The target was 5-formyltetrahydrofolate cyclo-ligase from Nitrososphaera.

Target sequence: MARRDALAPLDIEQQSVLVQESVAQSKEFEQAQVIGAYYPKGSEVRTALLIGIAKDQGKKVALPRTEGSDMRFYEYEPADKLVQGNFGIMEPAPKRLVQHIDLVLVPGVAFDRKGCRIGYGKGYYDRFISEGRSSFSMGLAYSIQIVNEGLPSGRLDRKLDALATENGIMYF

Starting nanobody, numbered sequentially rather than by an antibody scheme: QVQLQESGGGLVQAGGSLRLSCAVSGITVSDYFMYWYRQAPGKQRELVAIITSKGFTMYADSAKGRFTISRDNTKNTVYLQMDNLKPEDTAVYYCNARKYLLSYWGQGTQVTVSS

Co-folded model of the target and the binder:
Amino acid sequence: MARRDALAPLDIEQQSVLVQESVAQSKEFEQAQVIGAYYPKGSEVRTALLIGIAKDQGKKVALPRTEGSDMRFYEYEPADKLVQGNFGIMEPAPKRLVQHIDLVLVPGVAFDRKGCRIGYGKGYYDRFISEGRSSFSMGLAYSIQIVNEGLPSGRLDRKLDALATENGIMYF
Amino acid sequence: QVQLQESGGGLVQAGGSLRLSCAVSGITVSDYFMYWYRQAPGKQRELVAIITSKGFTMYADSAKGRFTISRDNTKNTVYLQMDNLKPEDTAVYYCNARKYLLSYWGQGTQVTVSS
Repeated sequence: MARRDALAPLDIEQQSVLVQESVAQSKEFEQAQVIGAYYPKGSEVRTALLIGIAKDQGKKVALPRTEGSDMRFYEYEPADKLVQGNFGIMEPAPKRLVQHIDLVLVPGVAFDRKGCRIGYGKGYYDRFISEGRSSFSMGLAYSIQIVNEGLPSGRLDRKLDALATENGIMYF
Repeated sequence: QVQLQESGGGLVQAGGSLRLSCAVSGITVSDYFMYWYRQAPGKQRELVAIITSKGFTMYADSAKGRFTISRDNTKNTVYLQMDNLKPEDTAVYYCNARKYLLSYWGQGTQVTVSS
């Protein structure tokens, strides 16, 4: 079960603000010029505040698009029209490819205290991170998504560099 | 000592307007993320609006297009302009200042919207 789905809609918004505030105040966000964000699905931690702050500070924001087995990031402006892609995830039009992400924000279903995560499905973020296409990977989660027993990991899995929750940022 | 004091609440007819103020002492509002929250009887406190330290604003869906958050740095005060008020906007409205782990709340001001 995705523990984040137990949150009421109001708790999602309130805790998402705290998660995003923690990221916005981090050195990694401050120093990043290119942010790889995501458009949240369901109860995922919201990203609109971070995207707005990034754009206000003159940073480039990119959103992912799935293309076969690959995931690529394309520049996003808040007025851009998004389209529904794989797994009901909203995606940008493939107009301006972004090759390198300074800080990639990573969603997930569950996380552990060692930087492992369980994602929505097909290993797109694990592959993206393992290919060195980002300088720093930060998971966005509610604290209820953290499991203490450790998560299984395979040869192709990549650990996150940090995890932001409503309680602050955990670095790995 | 940090104090946040809300004012400007009251009784208003549906469709009317109110402007809430949050006068702040002990901190500089432009160094903080400033928030308006509201809480109706028997309901959870909910976010209404945010203004960041650099002036970016964001609104809950229920407030978009009707409410405007702003701040006056010379008066160290944050405002919430509320237009086209509806009975469901009836609540106690709270000002909140946050920076890192610091969080300060006001006492709240009552807004009552009559049908």

All structures and changes in binding described here were computed, not measured.

Against the target, the F56->L/Y100->R mutant was predicted to perform far worse than the starting nanobody. Originally, F56 in CDR2 lay against target L49, G52 and I53, while Y100 in CDR3 rested on target Q25 and hydrogen-bonded to it through the backbone. The mutant, lacking both aromatic rings, could not be placed reliably on the target, and the loss could not be assigned to either substitution. The starting design remained the parent sequence, the best so far and the basis of the next mutant.

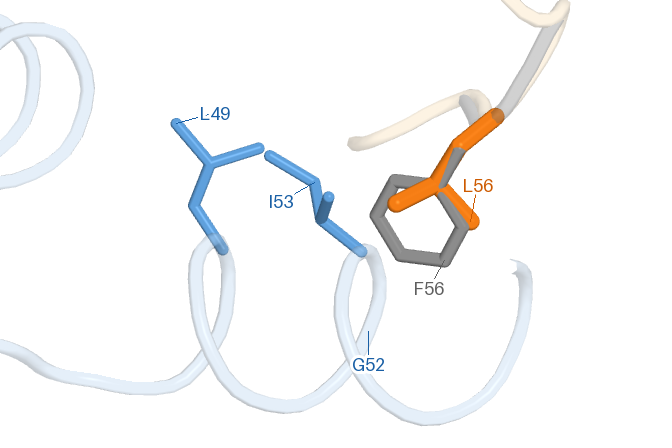
F56->L laid onto the earlier design's pose, with the old side chain gray, the new one orange, and target L49, G52 and I53 blue. In every panel, a dashed line is a polar contact in that particular model; some don't hold up in repeat predictions, and the text doesn't count them.

Binding-wise, the Y100->N mutant was predicted to be greatly improved. Asparagine kept the backbone hydrogen bond to target Q25 but gave up the tyrosine's packing against that residue. This suggested that the main chain supplied the useful interaction, and that a small, neutral amide suited this polar spot better than a bulky ring. The mutant became the parent sequence.

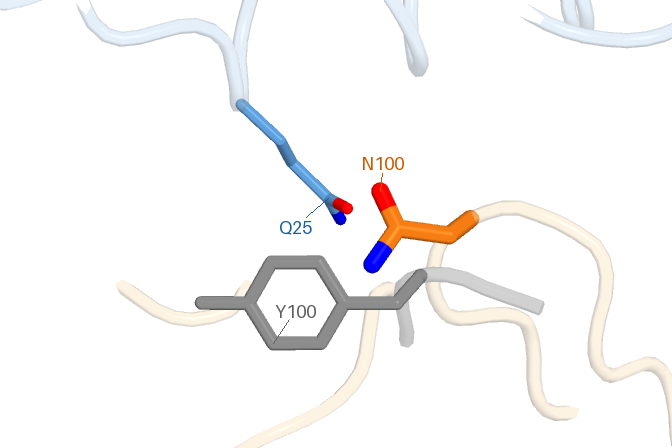
Y100->N beside target Q25.

The predicted effect of Y35->F/F56->Y on binding, judged against the parent sequence, was roughly neutral. In CDR1, F35 met target V17 as the tyrosine had, and Y56 covered the same target residues as F56 in the parent: L49, G52, I53 and D56. Removing one hydroxyl and adding another thus preserved the ring contacts, although binder N100 lost its backbone hydrogen bond to target Q25. The pair was not carried forward.

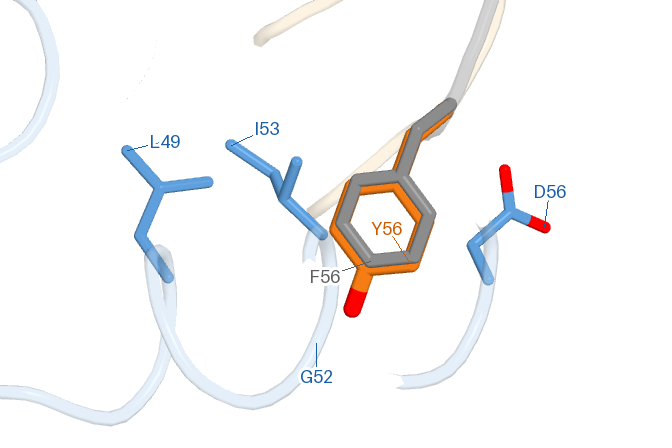
F56->Y with target L49, G52, I53 and D56.

Against the target, the N100->K mutant was predicted to perform worse than the parent sequence. Lysine made the same backbone hydrogen bond to target Q25, so the contacts did not explain the decline. A long, flexible, charged side chain may have carried a cost while adding no interaction. N100 was retained.

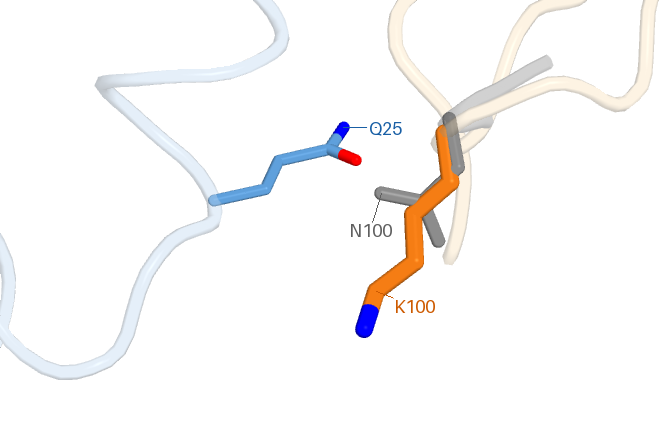
N100->K next to target Q25.

Modelled binding of the F33->Y mutant was severely impaired. In the parent sequence, F33 in CDR1 sat among target E21, A24, Q25 and I53, whereas the mutant yielded no dependable complex. Because tyrosine differs only by a hydroxyl, the ring tip probably had too little room, or no suitable partner for a buried polar group. F33 was kept.

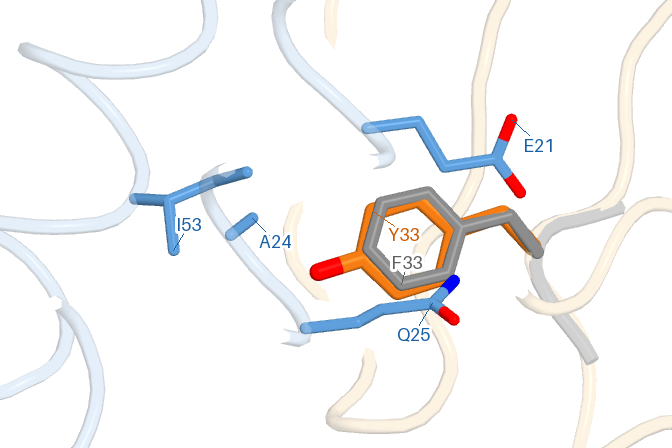
F33->Y amid target E21, A24, Q25 and I53.

The computed effect of F56->I on binding was a large reduction from the parent sequence. The phenylalanine had spanned target L49, G52, I53 and D56, and with isoleucine the binding mode became uncertain. Glycine leaves a shallow patch on a helix that a flat ring can cover, and a shorter, branched side chain probably could not do so. This agreed with the earlier mutant containing F56->L, and the substitution was discarded.

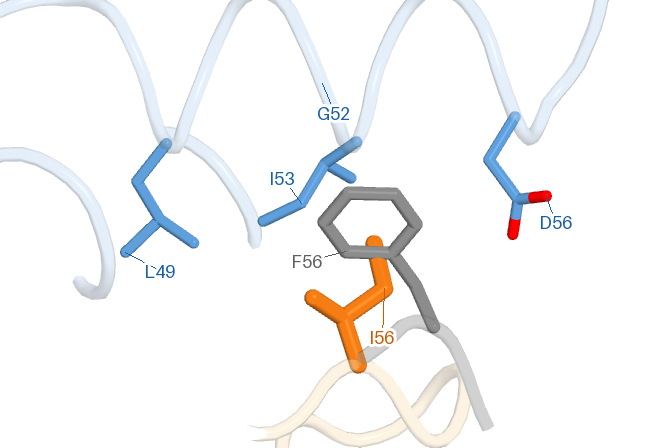
F56->I facing target L49, G52, I53 and D56.

Against the target, the K54->G/F56->Y mutant was predicted to outperform the parent sequence. In CDR2, K54 had only grazed target Q57, and G54 was similarly marginal to target D56. Y56 preserved the ring's contacts, and framework L47 gained a backbone hydrogen bond to target Q14. Glycine may have relaxed the loop and let the binder settle differently, but neither substitution was tested alone. Both were carried forward.

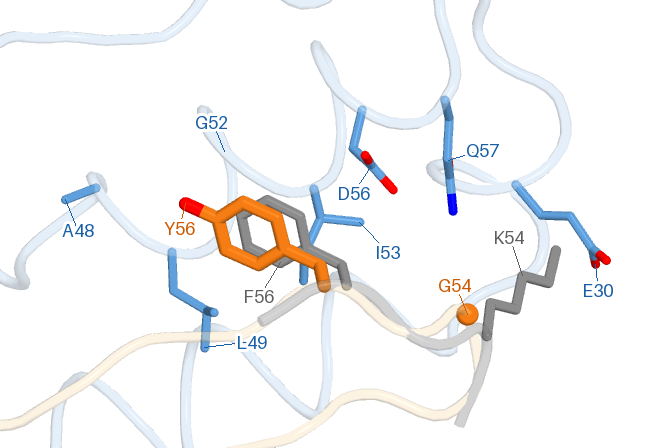
K54->G/F56->Y with nearby target residues, including L49, G52, I53, D56 and Q57.

Binding-wise, the K99->R/N100->Y mutant was impaired in the prediction. At CDR3 position 99, arginine, like lysine, only brushed target E21 and Q25. Y100 kept its backbone hydrogen bond to target Q25, leaned on that residue and added a hydrogen bond to its main chain. The extra contacts did not explain the decline, which matched the earlier preference for asparagine, although R99 may have contributed. The parent sequence stood.

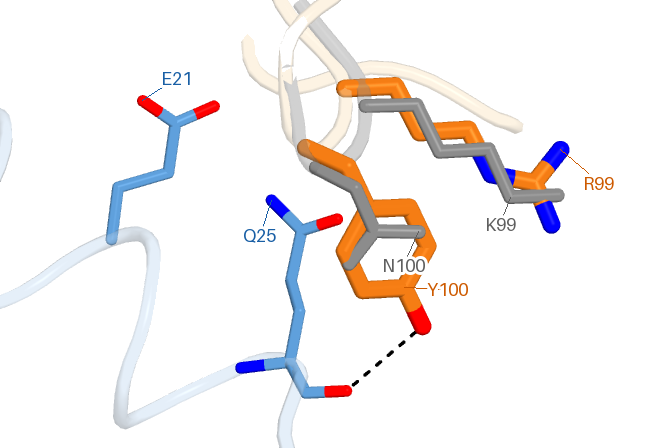
K99->R/N100->Y near target E21 and Q25.

The effect of T28->I on predicted binding, judged against the parent sequence, was about neutral. Neither side chain at this CDR1 position made lasting contact with the target. A hydrogen bond from framework Q44 to target D11 disappeared without evident cost, suggesting that it was dispensable. The parent sequence was left as it was.

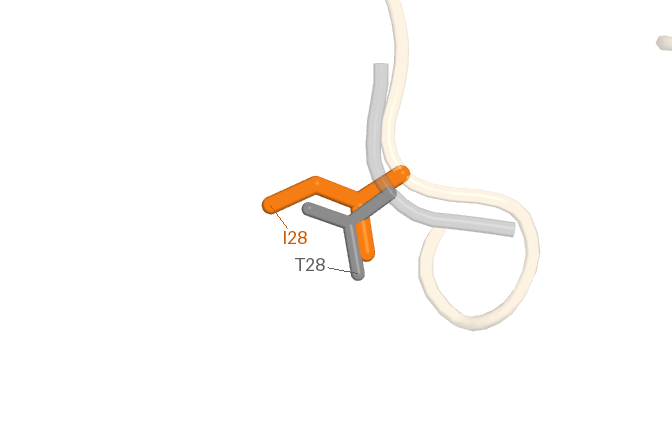
T28->I, with no target residue close enough to be drawn.

Against the target, the N100->Y/S103->N mutant was predicted to do worse than the parent sequence. CDR3 position 103 had no stable target contact as serine or asparagine. Y100 again added packing and a hydrogen bond at target Q25. As the substitution shared with K99->R/N100->Y, and the reversal of an earlier gain, the tyrosine was the likelier cause. Neither substitution was kept.

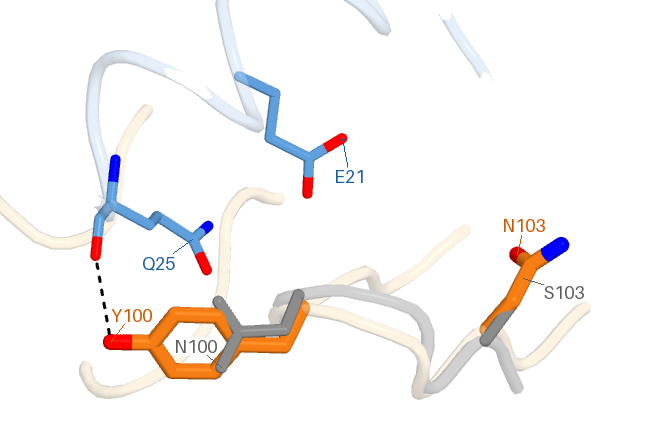
N100->Y/S103->N with target E21 and Q25.

Predicted binding of the F33->G/I50->Y mutant was greatly impaired. F33 had engaged target E21, A24, Q25 and I53, and I50 in CDR2 had touched the hydrophobic target residues V17 and L49. No trustworthy arrangement emerged for the mutant. Glycine could have left a cavity and tyrosine could have crowded the interface, but these effects could not be separated. The mutant was set aside.

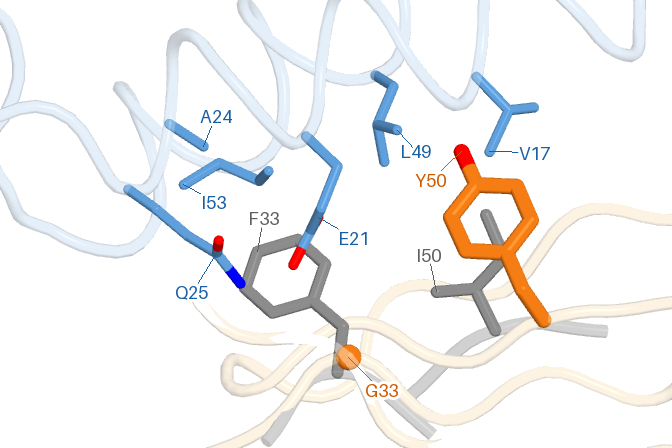
F33->G/I50->Y with target V17, E21, A24, Q25, L49 and I53.

The modelled effect of R98->K on binding was a large reduction relative to the parent sequence. R98 in CDR3 lay along target L18 and formed a salt bridge with target E21. Lysine kept both interactions and also pressed against E21, while binder L47 lost its backbone hydrogen bond to target Q14. The local contacts did not account for so large a drop, but arginine's broad, planar guanidinium may have held the carboxylate in a geometry that an amine could not match. R98 was retained.

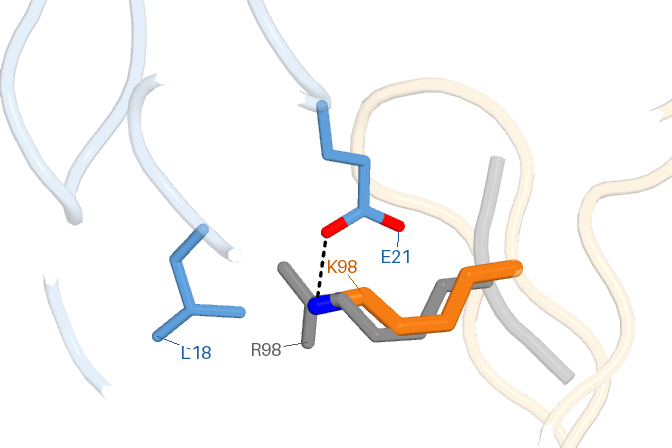
R98->K beside target L18 and E21.

Against the target, the G54->L/L101->T mutant was predicted to fare far worse than the parent sequence. Both positions had been peripheral, with G54 just reaching target D56 and L101 in CDR3 skimming target N167 and G168. The mutant had no reliable placement, which such faint contacts did not explain. Leucine may have strained a loop conformation suited to glycine, or threonine may have removed useful hydrophobic surface. Neither was adopted.

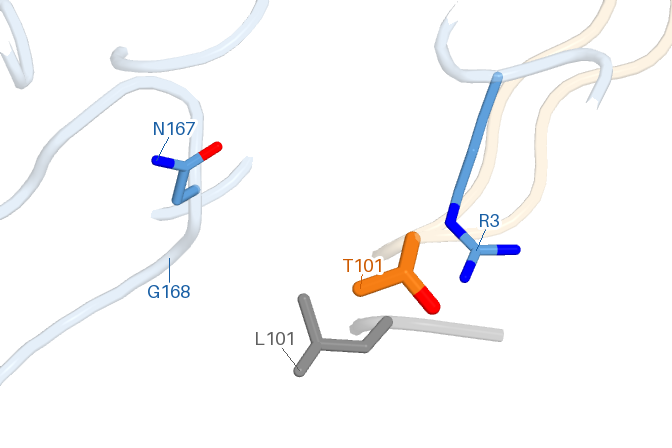
L101->T near target R3, N167 and G168.

Binding-wise, the T28->I/T52->A mutant was predicted to be improved. I28 again had no stable target contact. In CDR2, A52 maintained the threonine's contact with target I53, and elsewhere binder L101 settled against target N167. Since T28->I alone had been neutral in the same parent sequence, T52->A probably supplied the gain, perhaps because a small nonpolar side chain fitted the target isoleucine better than one bearing a hydroxyl. Both substitutions entered the parent sequence.

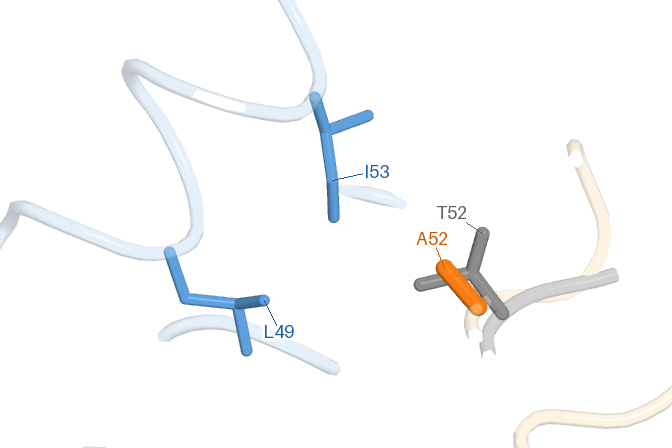
T52->A next to target L49 and I53.

The effect of Y56->W on computed binding, judged against the parent sequence, was a reduction. Tryptophan still covered target G52, I53 and D56 but lost the tyrosine's contact with target L49. An aromatic ring alone therefore seemed insufficient, and the larger indole probably sat less well on this stretch of helix. Y56 was kept.

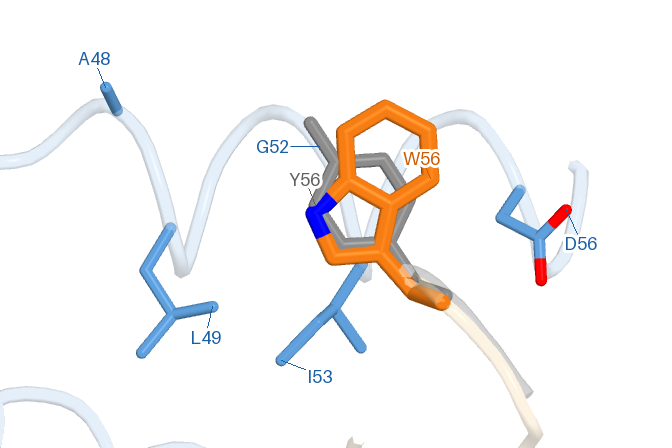
Y56->W with target A48, L49, G52, I53 and D56.

Against the target, the I50->T mutant was predicted to perform about on par with the parent sequence. Isoleucine had contacted target V17 and L49, whereas the smaller threonine scarcely reached V17. Framework L47 gained contact with target V17, which may have compensated for the lost hydrophobic packing. I50 stayed in the parent sequence.

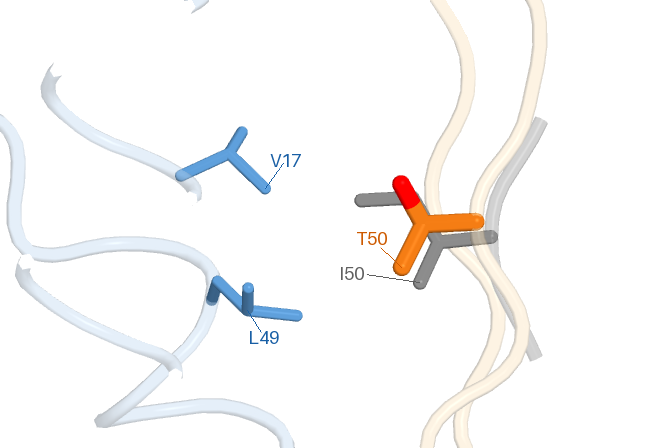
I50->T near target V17 and L49.

Modelled binding of the Y35->W mutant was impaired. Y35 had rested on target V17 and hydrogen-bonded to target E21. Tryptophan spread across target V17, L18 and E21 but lacked that bond. Binder N100 gained a backbone hydrogen bond to target E21, while binder R98 and L101 lost their packing against target E21 and N167, respectively. The bulkier ring appeared to disturb the neighboring CDR3 contacts, and it was not kept.

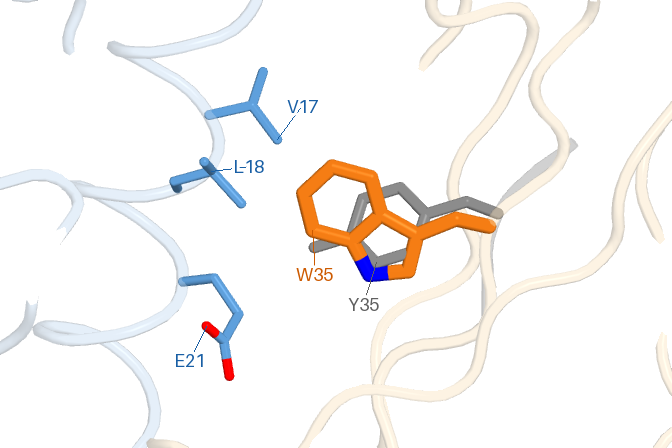
Y35->W with target V17, L18 and E21.

The predicted effect of Y56->Q/R98->H on binding was a large reduction from the parent sequence. The substitutions removed the ring over target L49, G52, I53 and D56 along with the arginine paired with target E21, and no credible complex remained. Glutamine lacks a broad nonpolar face, and histidine is shorter than arginine and mostly uncharged, so either could have been responsible. Both were discarded.

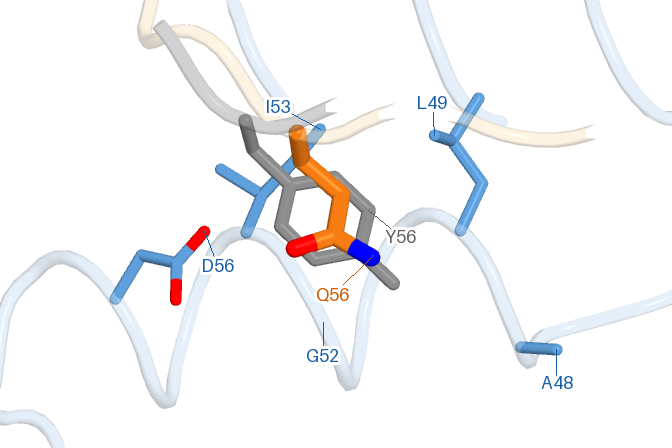
Y56->Q facing target A48, L49, G52, I53 and D56.

The best design overall carried T28->I/T52->A/K54->G/F56->Y/Y100->N. It was predicted to bind far better than the starting nanobody, and its interface was modelled with confidence.

Final sequence: QVQLQESGGGLVQAGGSLRLSCAVSGIIVSDYFMYWYRQAPGKQRELVAIIASGGYTMYADSAKGRFTISRDNTKNTVYLQMDNLKPEDTAVYYCNARKNLLSYWGQGTQVTVSS

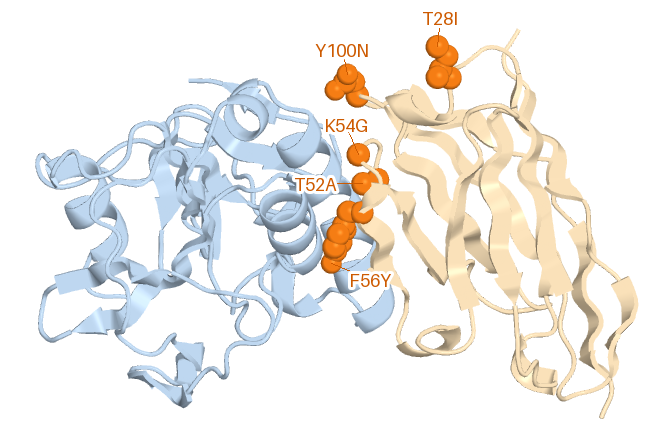
The whole final complex, with the target pale blue, the binder pale orange and side chains that differ from the start as orange spheres.

The predictions favored a binder that covered two helical stretches of the target, L10 to Q25 and L49 to D56, with closely sized side chains. Binder positions 33, 56 and 98 appeared to carry the interface: phenylalanine at 33 among target E21, Q25 and I53, tyrosine or phenylalanine at 56 over target G52, and arginine at 98 paired with target E21. Binder Y35, I50 and M58 added contact with target V17 or L49, with threonine tolerated at 50, while framework Q44 and L47 hydrogen-bonded to target D11 and Q14.

Around this core, the predictions favored small residues in the binder: asparagine at 100, whose backbone bonded to target Q25, alanine at 52 against target I53 and, less certainly, glycine at 54. They disfavored tyrosine at 33, tryptophan at 35 or 56, loss of the ring at 56, lysine at 98, and tyrosine or lysine at 100. Neither a conservative substitution nor added contact ensured that predicted binding was preserved.